# Mutating a minibinder against a Streptomyces FMN reductase-like protein

The target is an NADPH-dependent FMN reductase-like domain-containing protein from Streptomyces.

Target sequence: MAKIVLLSGSVRRDSLNAAVLRTVRRLVHERPGPVPGGHDVAVLEAGRLPLYDGDLEQSGGTAVVEESKDLVRDADALFISTPSYNGEMPGALKNALDWLSRPSGDSPLAGLTVAVLSASPGARGALDAQPALTGVLARCGAHVVDHEPVAIGNAHELRRADGEFTEPSVVAALGGLVDATLAALPRPAVAHR

Starting binder: MNPNMTEEEKREHVRKALLAFIEEYRADGNPPISPKEMVKQFLADFGGAEPYIEYLEEVAKEQ

The predicted pose of the binder on its target:
Amino acid sequence: MAKIVLLSGSVRRDSLNAAVLRTVRRLVHERPGPVPGGHDVAVLEAGRLPLYDGDLEQSGGTAVVEESKDLVRDADALFISTPSYNGEMPGALKNALDWLSRPSGDSPLAGLTVAVLSASPGARGALDAQPALTGVLARCGAHVVDHEPVAIGNAHELRRADGEFTEPSVVAALGGLVDATLAALPRPAVAHR
Amino acid sequence: MNPNMTEEEKREHVRKALLAFIEEYRADGNPPISPKEMVKQFLADFGGAEPYIEYLEEVAKEQ
Repeated sequence: MAKIVLLSGSVRRDSLNAAVLRTVRRLVHERPGPVPGGHDVAVLEAGRLPLYDGDLEQSGGTAVVEESKDLVRDADALFISTPSYNGEMPGALKNALDWLSRPSGDSPLAGLTVAVLSASPGARGALDAQPALTGVLARCGAHVVDHEPVAIGNAHELRRADGEFTEPSVVAALGGLVDATLAALPRPAVAHR
Repeated sequence: MNPNMTEEEKREHVRKALLAFIEEYRADGNPPISPKEMVKQFLADFGGAEPYIEYLEEVAKEQ
């Protein structure tokens, strides 16, 4: 059973990047896991984290910070979908990564398989925010999934009223990234019978 | 963009995209910026909407 965490760079539940991640969740659930019981999928809400503060960290953080670190520490994979503001990820997402990069040498992100994607109303789908995000993740010790970039453009038109995507090209792109991410996970030896 | 769109259809297409971008930008807690700066950020992500800059700046001023 794989534990999957979803992290949107947008804080609103009805954002385009949250909708992309709801679609990722559906596609993950359609895939059988390497073990019985399928996959567990959880959402990490970046908007609930306080601004990173070293004094706060030294005093033991907050309950929401510790819960978020534990969620990611126990995860097999993390999917991050981001908008692009001024060519970069949003401040709330960077703040979440700052917390998740701590403590140095023993952070929840170290060694974690991470899939990066993006979405926006623009035709490029916030593609230009992905390099900096990938760079931050690699510096934190995460293993970013090696896959062609997945950036969902025109997302405001393609999102259905139920808050998910069904457009075949979108489903194919997200599905390919889901498949690559699941294939990159360490797998326990399967007993052959 | 669909190359078979009329000019009016193209304008409406880019207008809807800009309005959606502004909505997401503000909802994510970004600082307020001028209409020109908003359009500049949008254009970097849209690609190919440069002929519509002046139109889009007027749309952004109304927001």

Every structure and binding outcome described here is a computational prediction, not a measurement.

## Round 1: D45N

The binder's D45, on helix 2, hydrogen-bonds to the target's S120 and the loop backbone at G122, R124 and A126, but sits near the target's similarly charged D128. With D45N, predicted binding drops, and the starting design remains the parent.

Asparagine keeps some backbone bonds but loses those to S120 and G122. Aspartate's fit to this loop probably outweighs any repulsion from D128.

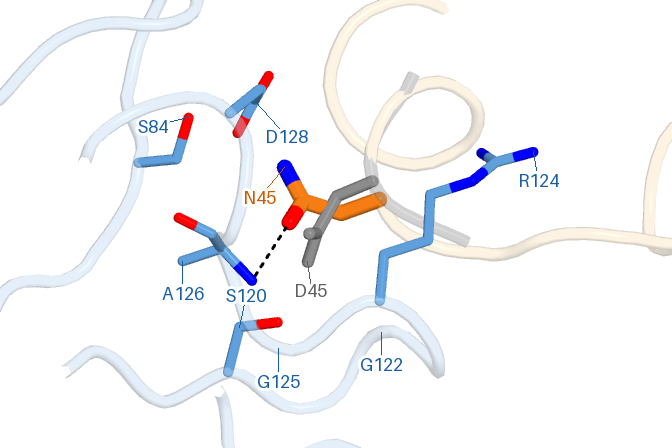
D45N, with the old side chain gray, the new one orange, and target residues including S120, G122 and D128 blue. These views use one predicted model apiece and draw its polar contacts as dashes; the discussion ignores those that don't recur across predictions.

## Round 2: Q41T and A44D

On binder helix 2, Q41 rests against the target's N86 and bonds to its backbone, while A44's backbone bonds to the target's R124. Incorporating Q41T and A44D is expected to reduce affinity, so neither is kept.

T41 still hydrogen-bonds to N86 but no longer packs there, and D44 retains the R124 bond. The lost packing may matter, though either mutation could be responsible.

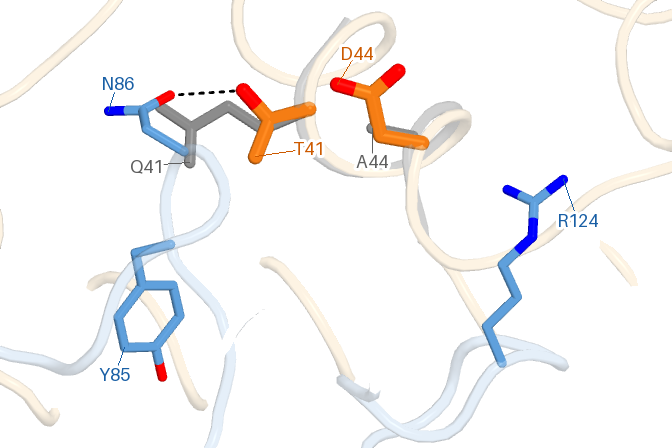
Q41T and A44D with the target's Y85, N86 and R124.

## Round 3: Y25K

Y25, on binder helix 1, lies against the target's Y85. The computed verdict on Y25K is probably a large loss in affinity, and tyrosine stays.

The mutant cannot be placed reliably on the target, so its contacts are unknown. A flexible, charged lysine may be a poor substitute for an aromatic ring beside Y85.

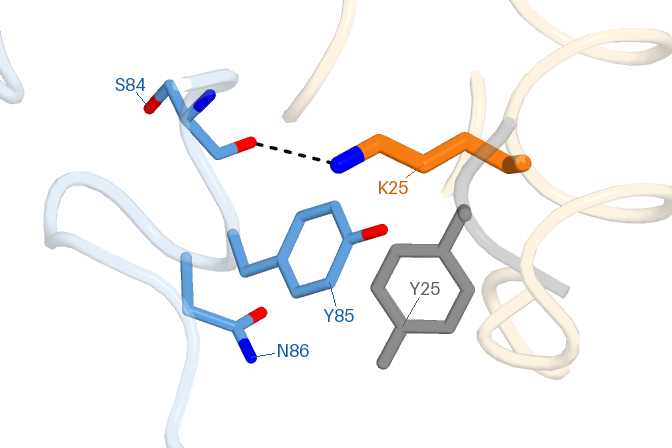
Y25K with the target's S84, Y85 and N86.

## Round 4: K36E and P51G

Neither K36, on binder helix 2, nor P51, in a binder loop, touches the target consistently. In the model, K36E with P51G renders the binder far less sticky toward the target, and both are discarded.

No trustworthy bound arrangement emerges, and direct contacts do not explain why. The charge reversal or glycine's flexibility might unsettle the binder's fold.

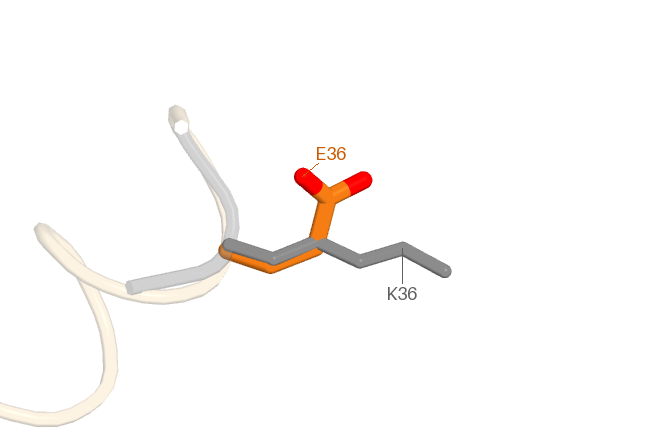
K36E, with no target residue near enough to draw.

## Round 5: Q41Y

This mutation replaces only the binder's Q41, which packs and hydrogen-bonds at the target's N86. The Q41Y mutant has diminished predicted binding, leaving the parent unchanged.

Tyrosine leans on the target's Y85 and N86 but gives up the backbone bond. Together with round 2, this suggests that glutamine suits the site by supplying both packing and that bond.

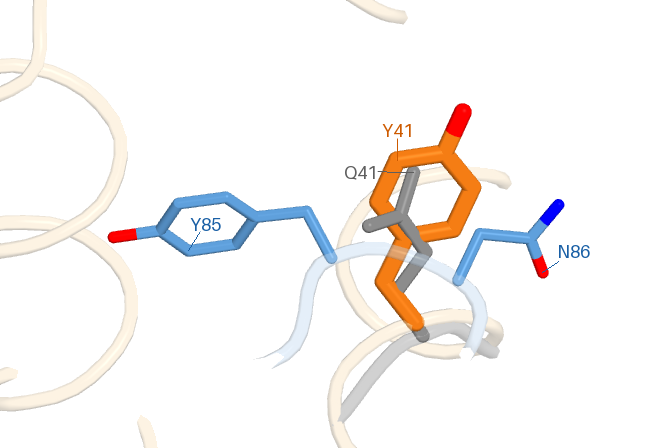
Q41Y with the target's Y85 and N86.

## Round 6: E24K

E24, on binder helix 1, nestles against the target's S15 and L16 and bonds to L16's backbone, while its own backbone bonds to the target's Y85. With E24K, modelled binding drops sharply, so glutamate stays.

The prediction finds no dependable placement for this mutant. Backbone NH groups near the start of a helix, where L16 sits, often welcome a carboxylate, and lysine presumably cannot fill that role.

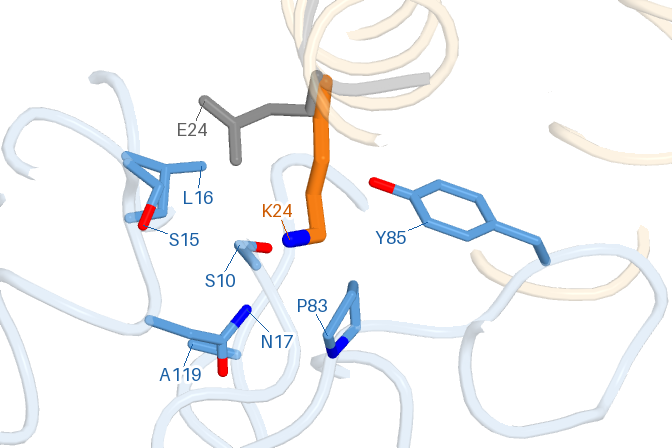
E24K laid onto the parent's pose, with target residues including S15, L16 and Y85.

## Round 7: N30T

N30, in the loop between binder helices 1 and 2, touches the target's Y85. Incorporating N30T is predicted to reduce affinity, and it is set aside.

T30 still touches Y85, but the binder's F21 trades that residue for the target's P121. The branched threonine may disturb the packing around Y85.

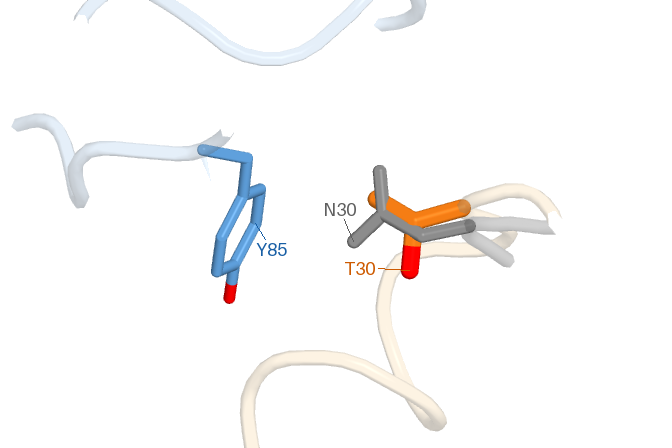
N30T with the target's Y85.

## Round 8: A27T

A27, on binder helix 1, sits against the target's R12. The model's reading of A27T is probably a loss in affinity, so alanine remains.

Threonine keeps the packing and adds a hydrogen bond to R12, and the binder's E24 gains a salt bridge to the same arginine. These contacts do not explain the loss: extra interactions need not mean a better design.

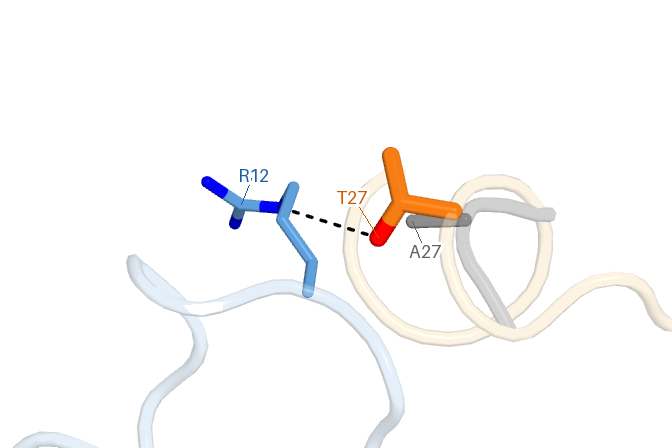
A27T with the target's R12.

## Round 9: A20V

A20, on binder helix 1, contacts the target's P121 and H156. In the prediction, A20V renders the binder stickier toward the target, and this mutant becomes the parent.

Valine meets the same partners. Its larger nonpolar side chain probably fills the space against their rings more snugly.

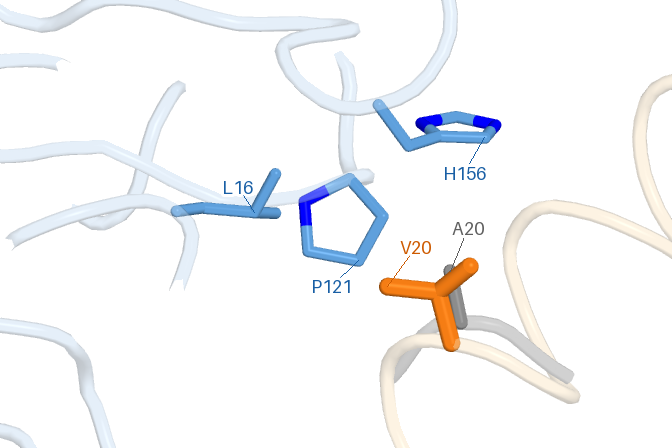
A20V with the target's L16, P121 and H156.

## Round 10: N30E and K40R

The binder's loop residue N30 touches the target's Y85, whereas K40, on binder helix 2, has no regular target partner. The mutant carrying N30E and K40R shows enhanced predicted binding, and both join A20V in the parent.

E30 keeps Y85 and reaches the target's P90 and the backbone of G91, where it forms a hydrogen bond. R40 bonds to the target's N86 as the binder's Q41 loses a bond there, and the binder's Y25 gains a backbone bond to Y85. Longer reach plausibly helps, but neither mutation can be credited alone.

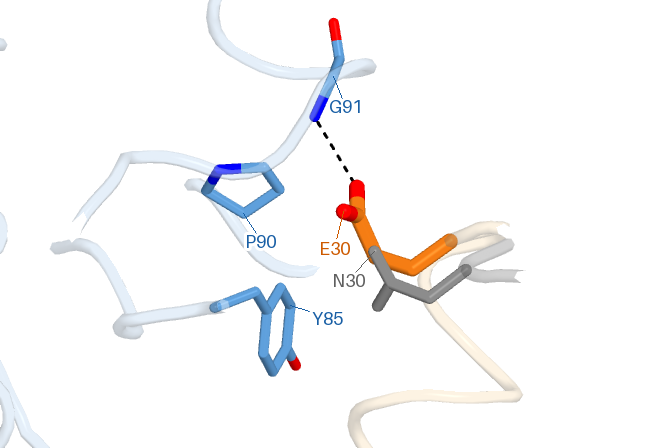
N30E with the target's Y85, P90 and G91.

## Round 11: Y25V and F46W

The binder's Y25 packs and bonds at the target's Y85. F46, on binder helix 2, covers the target's G122 and shares a backbone bond with its A123. With Y25V and F46W, computed binding drops, and the parent stands.

V25 and W46 keep their packing partners, but both backbone bonds disappear. Valine may be too small, tryptophan too bulky, or both.

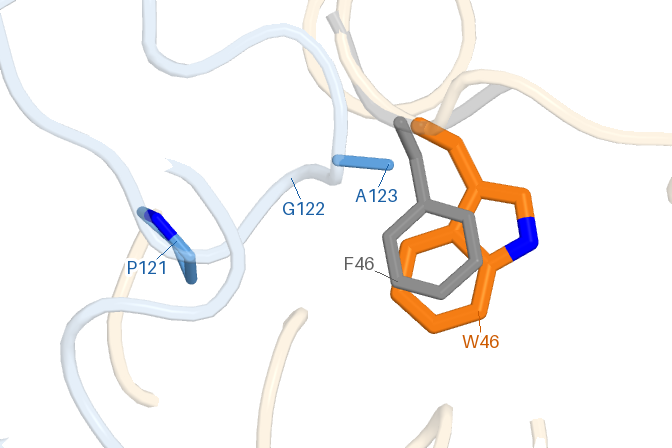
F46W with the target's P121, G122 and A123.

## Round 12: D45Q

In this parent, the binder's D45 bonds to the target's S120 and to its backbone at G122, A123, R124 and A126. Incorporating D45Q is expected to reduce affinity, so aspartate is retained.

Glutamine keeps S120 and reaches the backbone of the target's S84, but loses G122 and A126. Elsewhere in the binder, A17 meets the target's P121 and F46 loses its A123 bond. As with asparagine, a neutral amide seems to suit this loop less well than a short carboxylate.

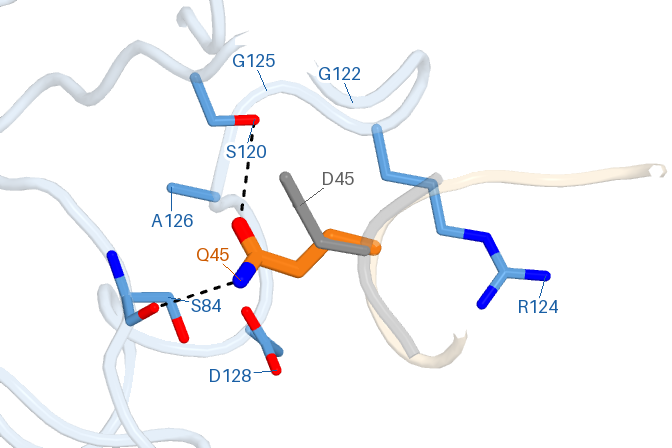
D45Q with target residues including S84, S120, G122 and A126.

## Round 13: H13R

H13, on binder helix 1, hydrogen-bonds to the target's E157. The computed verdict on H13R is probably no real difference in affinity, and the parent keeps histidine.

Arginine lies along E157 and forms a salt bridge, while the binder's D45 adds a bond to the backbone of the target's G125. The cost of desolvating the charges may cancel the benefit of pairing them.

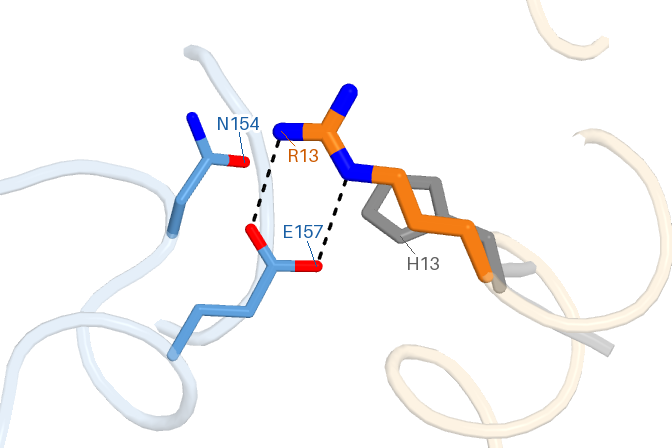
H13R with the target's N154 and E157.

## Round 14: D28L

D28, on binder helix 1, packs against and hydrogen-bonds to the target's S10 and Y85, and also bonds to the backbone of its V11. In the model, D28L renders the binder far less sticky toward the target, and it is dropped.

Leucine touches S10, Y85 and the target's P90 but makes none of those bonds. The binder's E24 also loses its backbone bond to Y85, although its F21 picks up the target's P121. Nonpolar contact apparently cannot replace this polar network.

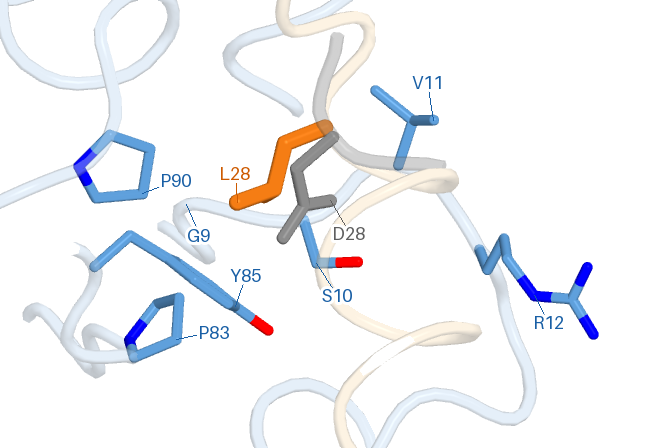
D28L with target residues including S10, V11, Y85 and P90.

## Round 15: F46Q

The binder's F46, on helix 2, lies over the target's G122 and bonds backbone to backbone with its A123. The F46Q mutant has enhanced predicted binding and becomes the parent.

Glutamine gives up the G122 packing and hydrogen-bonds to A123's backbone, while the binder's A17 gains contact with the target's P121. This stretch of backbone may prefer a polar partner to an aromatic one, which would also fit round 11.

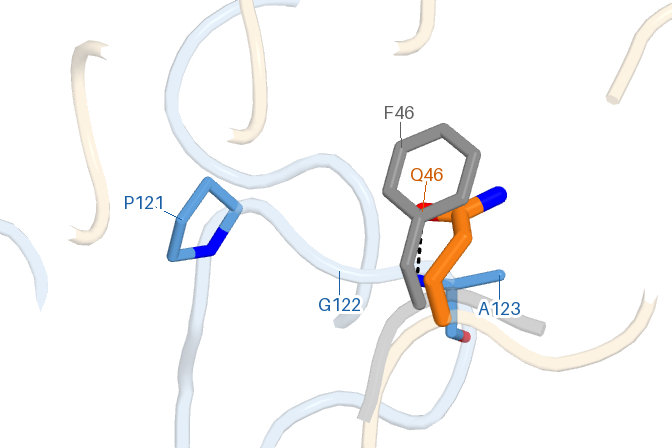
F46Q with the target's P121, G122 and A123.

## The final design: A20V, N30E, K40R and F46Q

The best design overall is predicted to bind far better than the start, and its interface is modelled with confidence.

Final binder: MNPNMTEEEKREHVRKALLVFIEEYRADGEPPISPKEMVRQFLADQGGAEPYIEYLEEVAKEQ

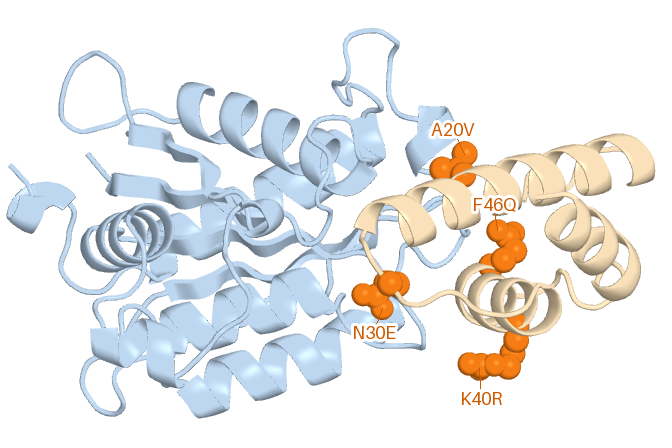
The final complex, with the target pale blue, the binder pale orange and side chains that differ from the start as orange spheres.

## What this target wants from a binder

The predictions favor acidic binder side chains that meet target backbone and hydroxyl groups: E24 at L16, D28 at S10, V11 and Y85, and D45 along the loop from S120 to A126. They also favor fitted packing, with the binder's V20 against the target's P121 and H156, aromatic Y25 against Y85, and small A27 against R12.

Glutamine is favored at binder positions 41 and 46, facing the target backbone at N86 and A123. The binder's E30 and R40 are supported as a pair, while position 13 accepts histidine or arginine.

The predictions argue most strongly against lysine at binder positions 24 or 25, leucine at 28, and K36E combined with P51G. They also disfavor neutral amides at 45, threonine at 27 or 30, and tyrosine at 41. On this surface, preserving hydrogen bonds to the target's backbone appears more useful than simply adding contacts.